A helical minibinder against bacterial ribosomal protein uS9

The starting design was an 84-residue minibinder, two helices joined by a short loop, with both helices lying against bacterial uS9, a protein of the small ribosomal subunit. All structures and effects on binding described here are computed predictions, and none was measured.

Target sequence: MASRRPVYATGKRKEAVAKLWLIPGGTGKEDINGRGMLDYFGRESLIILIKQPLVAAELEGKFDIKANLLGGGKSGQAGALRLAIARALVKHNPELKPLMRQNGFLTRDAREVERKKYGQPKARKRFQFSKR

Starting binder sequence: GELEREYRDVLRDIRQMKMVLRLNKNYLRALKKQLRAMKNSSKEDKEVARKIIRRTKRLIRRQERIYRELRRMLRRVERKMMAQ

Predicted complex (target, then binder):
């Protein structure tokens, strides 16, 4: 059922741009500007942030990752890549969109995700009020 | 009619939230396991993991509240449909 063709997506954060090819059925290979992910980013925390969409969706190791990163610093590039991965996962499996939105992976602003409400009718929107 | 559409909409939202809750609870367990494995990691890297854990816990609590409200709403719609 699942295509082995790369799923292309982009992400931008500040001045950083990520161009991502997410390849289904892979062995977990990671190629970031020609380097391994830890080698390129240098910090474990950035890798944790980048991989959040994959780990949350229980898809760690199910895709090869190829990315070209441009602009900004390593932190901005990590954010751009995370967004690109979340977008690619939703392209591949649209059923993941609620998970990605609820965790804030499809936007740079977590407050924006909470305001948009999870597909609820008008009456249900009152359960998302600020009391929490 | 409008009532039947409301029923289907509420049911769809319940199914989506149930999936989101299941995945986020599993994700929380994975994050805690990762933090335990970070014995030799820097203080800064561990703190990033801790922040993600705290955020995920808050999300789960809010999502559980919304899920319970959706379940109550479904029951109300069902009662209205049966009263027709």
């Amino acid at each position: 059922m699942a295509s082995r063709r790369p799923v292309y997506a982009t992400g931008k954060r500040k001045e950083a741009v990520a161009k991502l090819w997410l390849i289904p059925g892979g062995t977990g290979k990671e190629d970031i500007n020609g380097r391994g992910m830890l080698d390129y980013f240098g910090r474990e925390s950035l890798i944790i942030l980048i991989k959040q969409p994959l780990v949350a969706a229980e898809l760690e190791g199910k895709f090869d990752i190829k990315a070209n990163l441009l602009g900004g610093g390593k932190s901005g590039q990590a954010g751009a890549l995370r967004l690109a991965i979340a977008r690619a996962l939703v392209k591949h499996n649209p059923e993941l969109k609620p998970l990605m939105r609820q965790n804030g992976f499809l936007t740079r602003d977590a407050r924006e995700v909470e305001r948009k409400k999870y597909g609820q009718p008008k009456a249900r929107k009152r359960f998302q009020f600020s009391k929490r | 009619g409008e009532l039947e559409r409301e029923y289907r909409d509420v049911l769809r939202d319940i199914r989506q939230m149930k999936m989101v809750l299941r995945l986020n609870k599993n994700y929380l367990r994975a994050l805690k396991k990762q933090l335990r494995a970070m014995k030799n990691s820097s203080k800064e890297d561990k703190e990033v993991a801790r922040k993600i854990i705290r955020r995920t816990k808050r999300l789960i609590r809010r999502q559980e509240r919304i899920y319970r409200e959706l379940r109550r709403m479904l029951r109300r719609v069902e009662r209205k449909m049966m009263a027709q």

On the first helix, binder Gln16, Val20 and Leu23 covered the target's Pro98, Leu99 and Gln102, while binder Tyr27 lay against target Gln52, Val55 and Ala56. The loop and the start of the second helix met the target helix running from Glu44 to Gln52. Farther along, the second helix passed target Asn103 and reached Arg126 and Phe127. Each step tested a mutation on the parent, meaning the best design up to that point.

Following S41R, the binder was predicted to bind far more weakly. Ser41, in the binder's loop, had hydrogen-bonded to target Glu44. Arginine packed against that glutamate and formed a salt bridge, but the pose shifted. The charge pairing looked favorable, so perhaps the long side chain fitted poorly where a small one had sufficed. The parent was kept.

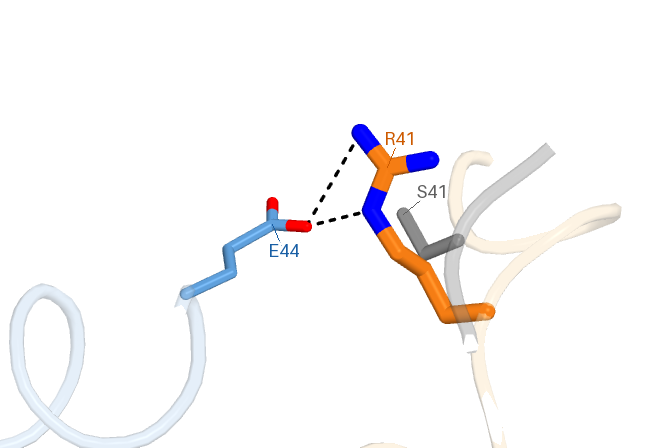
S41R beside target Glu44, with the old side chain in gray, the new one in orange and target residues in blue. In every panel, a dashed line is a polar contact in that particular model; the text follows the consensus of the predictions, so the two can differ.

Set against the parent, R12V came out about equivalent in the prediction and was not adopted. Neither arginine nor valine at this first-helix position held a steady contact with the target. A salt bridge appeared elsewhere, between binder Asp9 and target Lys131, with no evident benefit.

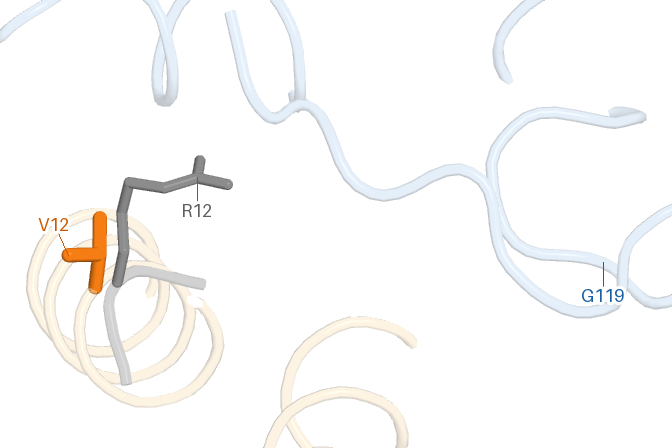
R12V, shown with target Gly119.

With I52Y, predicted affinity was lowered sharply, and isoleucine stayed. Binder Ile52, on the second helix, had packed against target Gln52. Tyrosine also reached target Ile48, but the binder shifted, and its Gln16, Val20 and Val48 lost their contacts with target Pro98, Gln102 and Leu49, respectively. New packing on target Phe127 and Phe129 did not compensate. The ring was probably too bulky here.

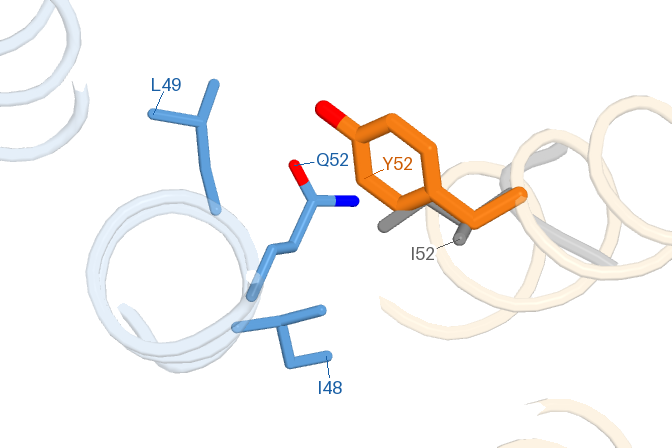
I52Y, shown with target Ile48, Leu49 and Gln52.

After M73D, the expected affinity increased, and this design became the parent. Binder Met73, late in the second helix, had packed on target Phe127, whereas aspartate formed a salt bridge with target Arg126. This end of the target is rich in arginine and lysine, which plausibly made an acid more useful than a hydrophobic side chain.

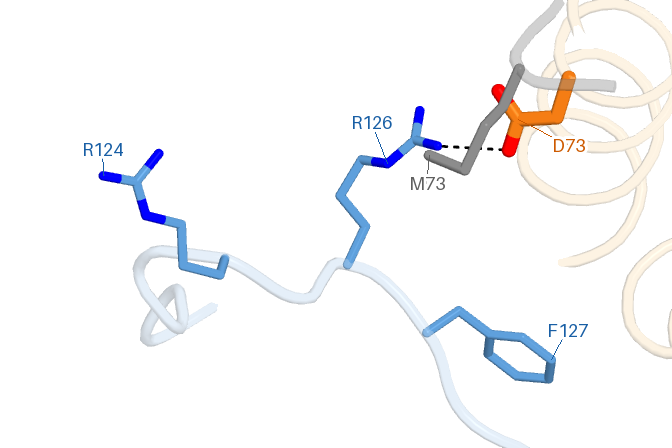
M73D, shown with target Arg124, Arg126 and Phe127.

R62Y gave a binder predicted to bind much more weakly, and it was discarded. Binder Arg62, midway along the second helix, had only grazed target Gln102. Tyrosine packed on target Ile48, Gln52 and Val55 and hydrogen-bonded to the backbone of Ile48, but in a different pose altogether. These contacts therefore belonged to another, apparently poorer, arrangement and were no addition to the existing interface.

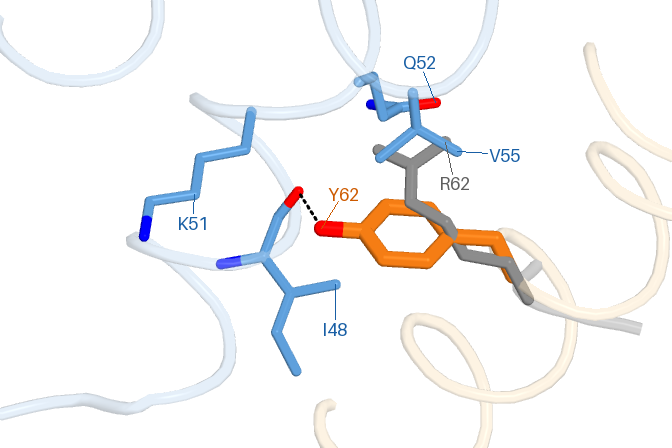
R62Y with target Ile48, Lys51, Gln52 and Val55, the old binder laid onto the new pose.

For M17Q, the computed comparison with the parent came out better, and the mutation was carried forward alongside M73D. In the parent, binder Met17 on the first helix had packed on target Phe129. Glutamine instead hydrogen-bonded to target Gln102, and as the pose shifted, binder Ile52 picked up packing on target Leu49. A neutral amide is a natural partner for another, although the altered seating may have mattered too.

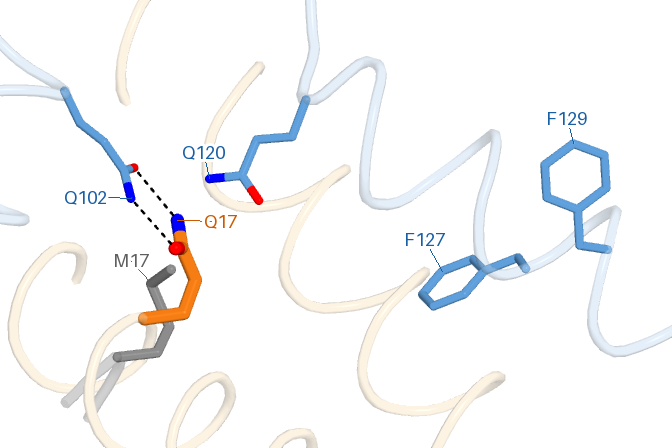
M17Q, shown with target Gln102, Gln120, Phe127 and Phe129.

With Y27L, predicted affinity fell far below the parent's, so tyrosine was retained. Leucine preserved the packing on target Val55 and Ala56 but lost both the packing and the hydrogen bond that binder Tyr27 had made with target Gln52. Binder Asp45 also lost its bond to the backbone of target Ser45. Hydrophobicity alone seemed insufficient at a site where tyrosine offered both a broad ring and a hydroxyl.

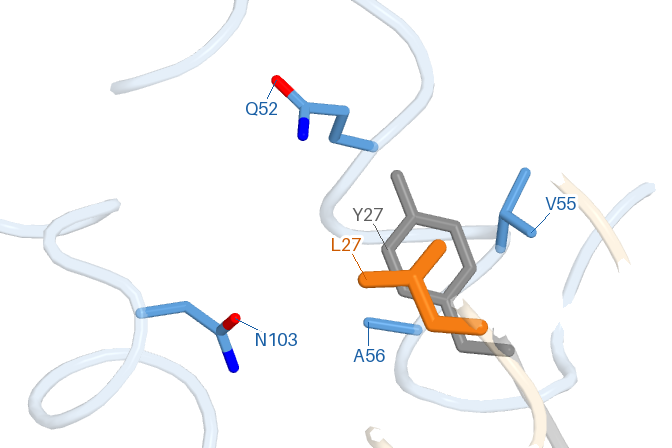
Y27L, shown with target Gln52, Val55, Ala56 and Asn103.

After Q16Y, the expected affinity stayed about where it was, and the parent stood. Binder Gln16 had packed on target Pro98. Tyrosine kept that contact and extended to target Glu95, with a shift in pose. There was evidently room for a ring on this part of the first helix, but little to gain from it.

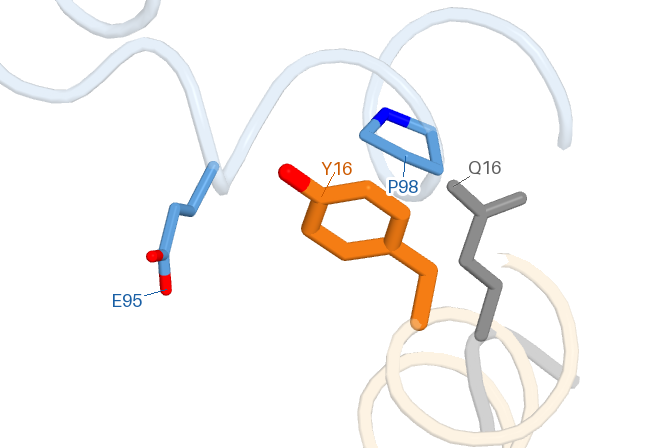
Q16Y, shown with target Glu95 and Pro98.

Following R62N, the binder was predicted to bind far more weakly, and arginine again remained. In the current parent, binder Arg62 packed on target Lys117. Asparagine packed on target Tyr118 instead, and the pose moved. Since both an aromatic and a small polar replacement had fared badly, arginine's reach or charge may have helped set the pose, though its modest contacts did not explain such large losses.

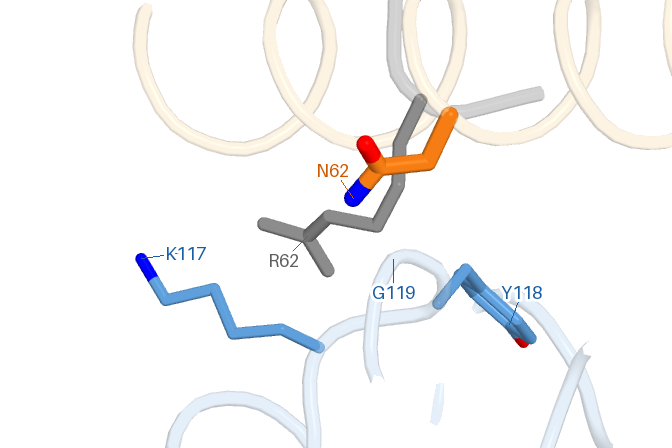
R62N, shown with target Lys117, Tyr118 and Gly119.

Compared with the parent, E69R was computed to be roughly equivalent and was not taken up. Binder Glu69, on the second helix, had formed a salt bridge with target Arg124. Arginine found no steady partner, and the pose shifted. That even a charge reversal was tolerated suggested this bridge contributed little.

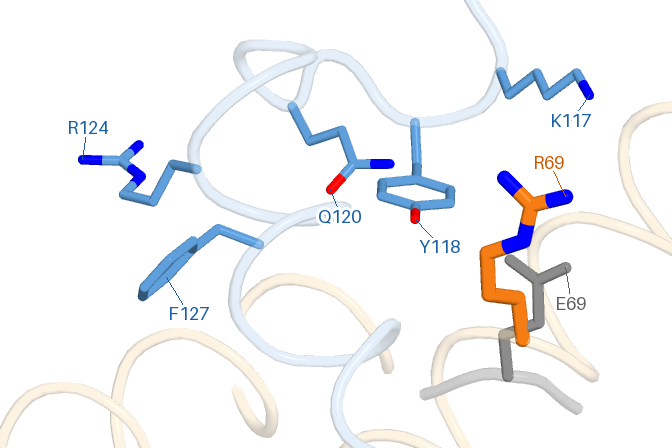
E69R, shown with target Lys117, Tyr118, Gln120, Arg124 and Phe127.

With R55V, predicted affinity was lowered, and the parent was kept. Binder Arg55 had reached from the second helix to hydrogen-bond with the backbone of target Asn103. Valine, short and unable to donate a side-chain hydrogen bond, made no lasting contact, and the binder shifted. The lost bond was a likely cause, perhaps compounded by valine's weaker preference for helices.

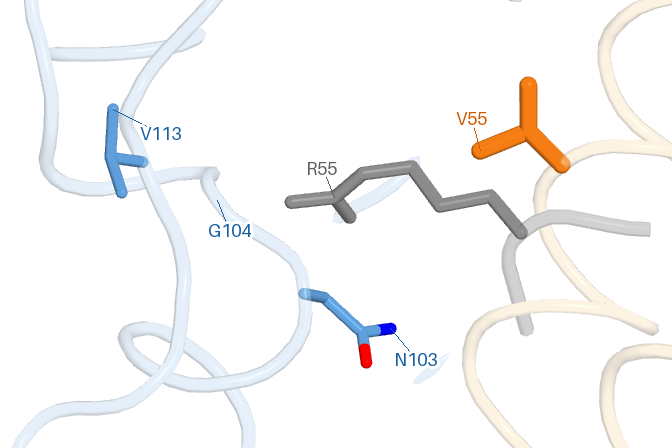
R55V, shown with target Asn103, Gly104 and Val113.

After R76E, the expected affinity hardly changed, so the mutation was left behind. Binder Arg76, near the end of the second helix, had packed on target Phe127. Glutamate lost this contact and made no steady new one in the shifted pose. Simply placing another acid near the target's basic tail was apparently not enough.

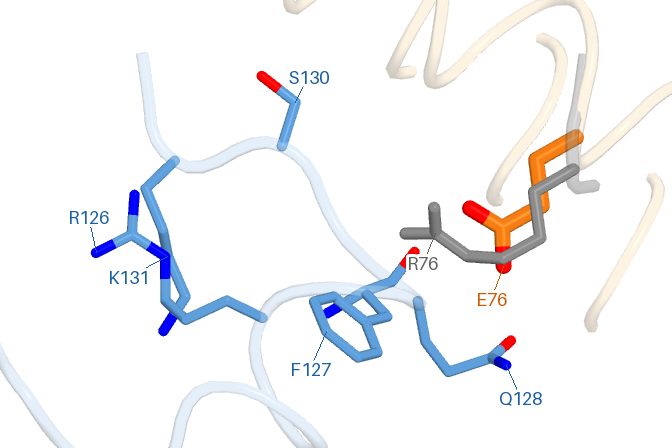
R76E, shown with target Arg126, Phe127, Gln128, Ser130 and Lys131.

Q17R gave a binder predicted to bind more weakly, and glutamine stayed. Arginine still hydrogen-bonded to target Gln102, and binder Leu59 and Gln63 gained contacts with that residue too. However, the pose shifted and binder Ile52 lost its packing on target Leu49. A bond to Gln102 thus could not be the whole explanation at position 17. Glutamine's shorter, uncharged side chain may have allowed better seating.

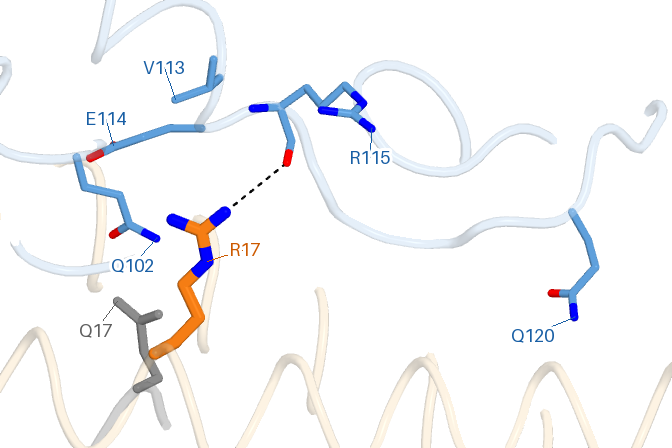
Q17R, shown with target Gln102, Val113, Glu114, Arg115 and Gln120.

Against the parent, R76T came out about even in the prediction and was not retained. Like glutamate, threonine gave up binder Arg76's packing on target Phe127, found no steady substitute and came with a shifted pose. Two quite different replacements now suggested that this contact was dispensable.

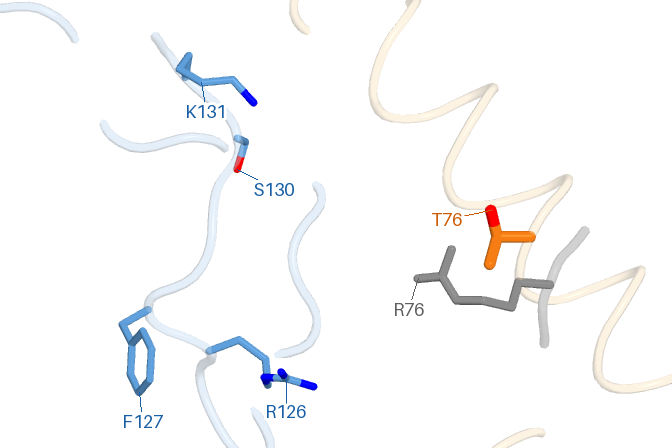
R76T, shown with target Arg126, Phe127, Ser130 and Lys131.

With E6K, predicted affinity was neither clearly raised nor lowered, and the parent stood. Binder Glu6, early in the first helix, had hydrogen-bonded to target Ser130, while lysine packed on target Phe127. Binder Asp13 gained contacts with target Pro121 and Ala123, and binder Arg62 bonded to the backbone of target Val113. The target's tail seemed able to trade partners at little cost.

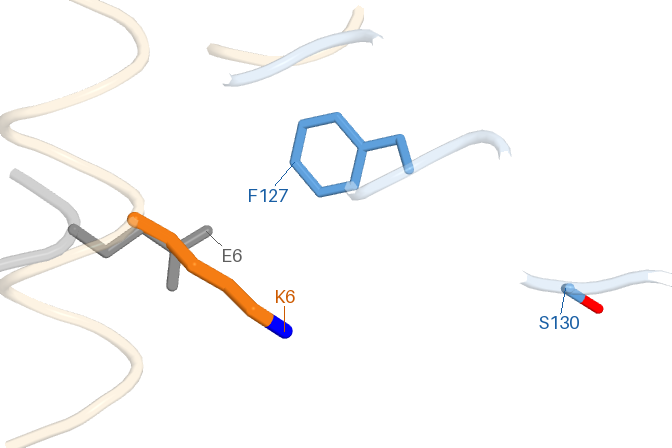
E6K, shown with target Phe127 and Ser130.

After K80E, the expected affinity again stayed put, and lysine was kept. Position 80 lay near the binder's C-terminus, where neither side chain touched the target consistently. The pose shifted, but the sign of the charge seemed unimportant there.

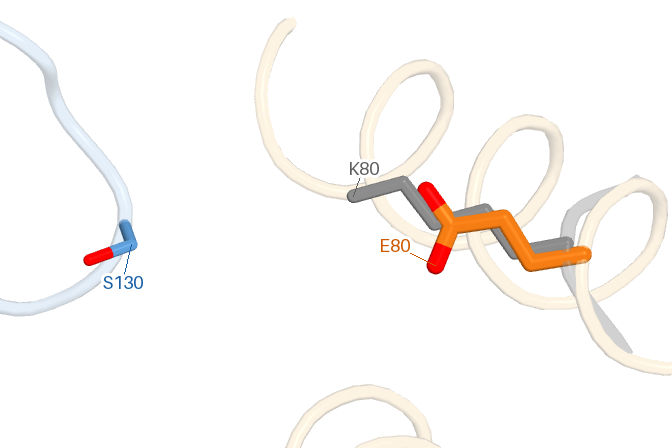
K80E, shown with target Ser130.

Following A30K, the binder was predicted to bind about as strongly as before, and the parent was unchanged. Binder Ala30, on the first helix, had just brushed target Val55. Lysine reached out to form a salt bridge with target Glu60. Such a pair may only repay the cost of shedding water and ordering a flexible side chain.

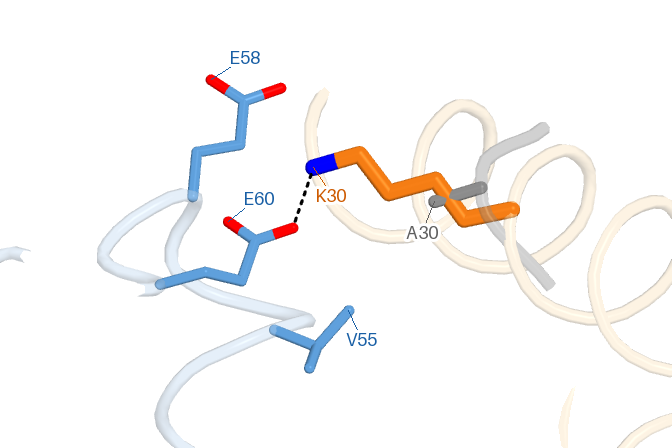
A30K, shown with target Val55, Glu58 and Glu60.

For R22F, the computed comparison with the parent was also about level, and arginine remained. Binder Arg22, on the first helix, had formed a salt bridge with target Glu58, whereas phenylalanine made no steady contact. The bridge appeared expendable, possibly because binder Leu23 and Asn26 also engaged that glutamate.

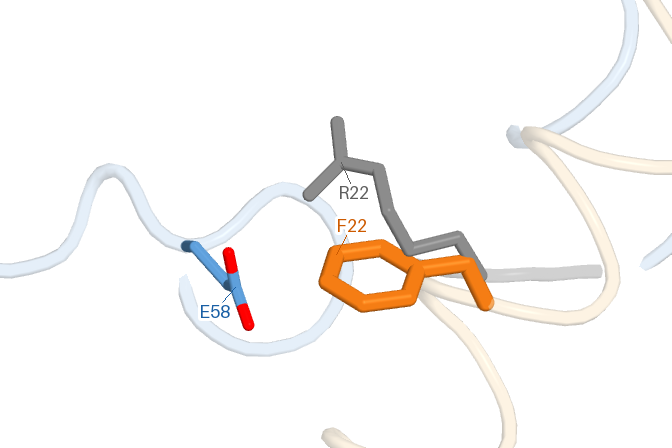
R22F, shown with target Glu58.

The best design overall carried M17Q+M73D. It was predicted to bind better than the starting design, with a confidently modelled interface. In its model, target Arg126 paired with binder Asp13 and Asp73 had no steady contact, so Asp73's benefit may have reflected overall charge more than one fixed bridge.

Final binder sequence: GELEREYRDVLRDIRQQKMVLRLNKNYLRALKKQLRAMKNSSKEDKEVARKIIRRTKRLIRRQERIYRELRRDLRRVERKMMAQ

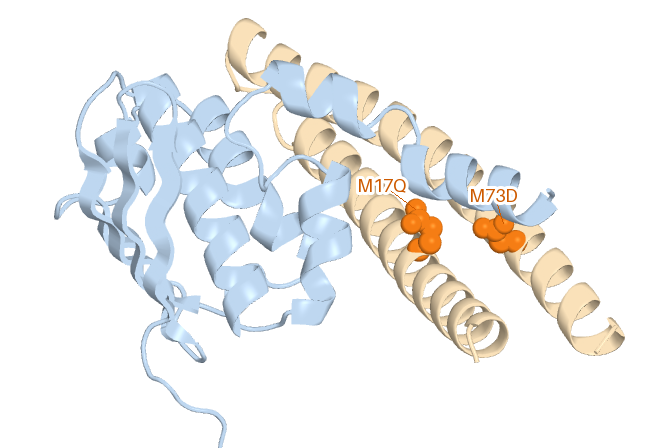
The final complex, with the target in pale blue, the binder in pale orange and the side chains that differ from the start as orange spheres.

For this target, the predictions favor an interface built around its Ile48 to Ala56 and Pro98 to Asn103 stretches. On the binder, they favor tyrosine at 27 to pack and hydrogen-bond at target Gln52, a compact aliphatic residue at 52 against target Leu49 and Gln52, and a neutral amide at 17 facing target Gln102. They also favor a small polar residue at 41, arginine at 55 to reach the backbone of target Asn103, arginine at 62, and an acid at 73 near the basic tail. Binder Val20 and Leu23 supply hydrophobic packing in the model, though neither was tested.

The predictions argue against bulkier side chains at binder positions 41 and 52, arginine at 17, and giving up Tyr27, Arg55 or Arg62. Binder positions 6, 12, 16, 22, 30, 69, 76 and 80 tolerated the substitutions tried. An extra salt bridge or aromatic contact was no guarantee of stronger predicted binding, and it was worth judging only alongside what happened to the rest of the interface.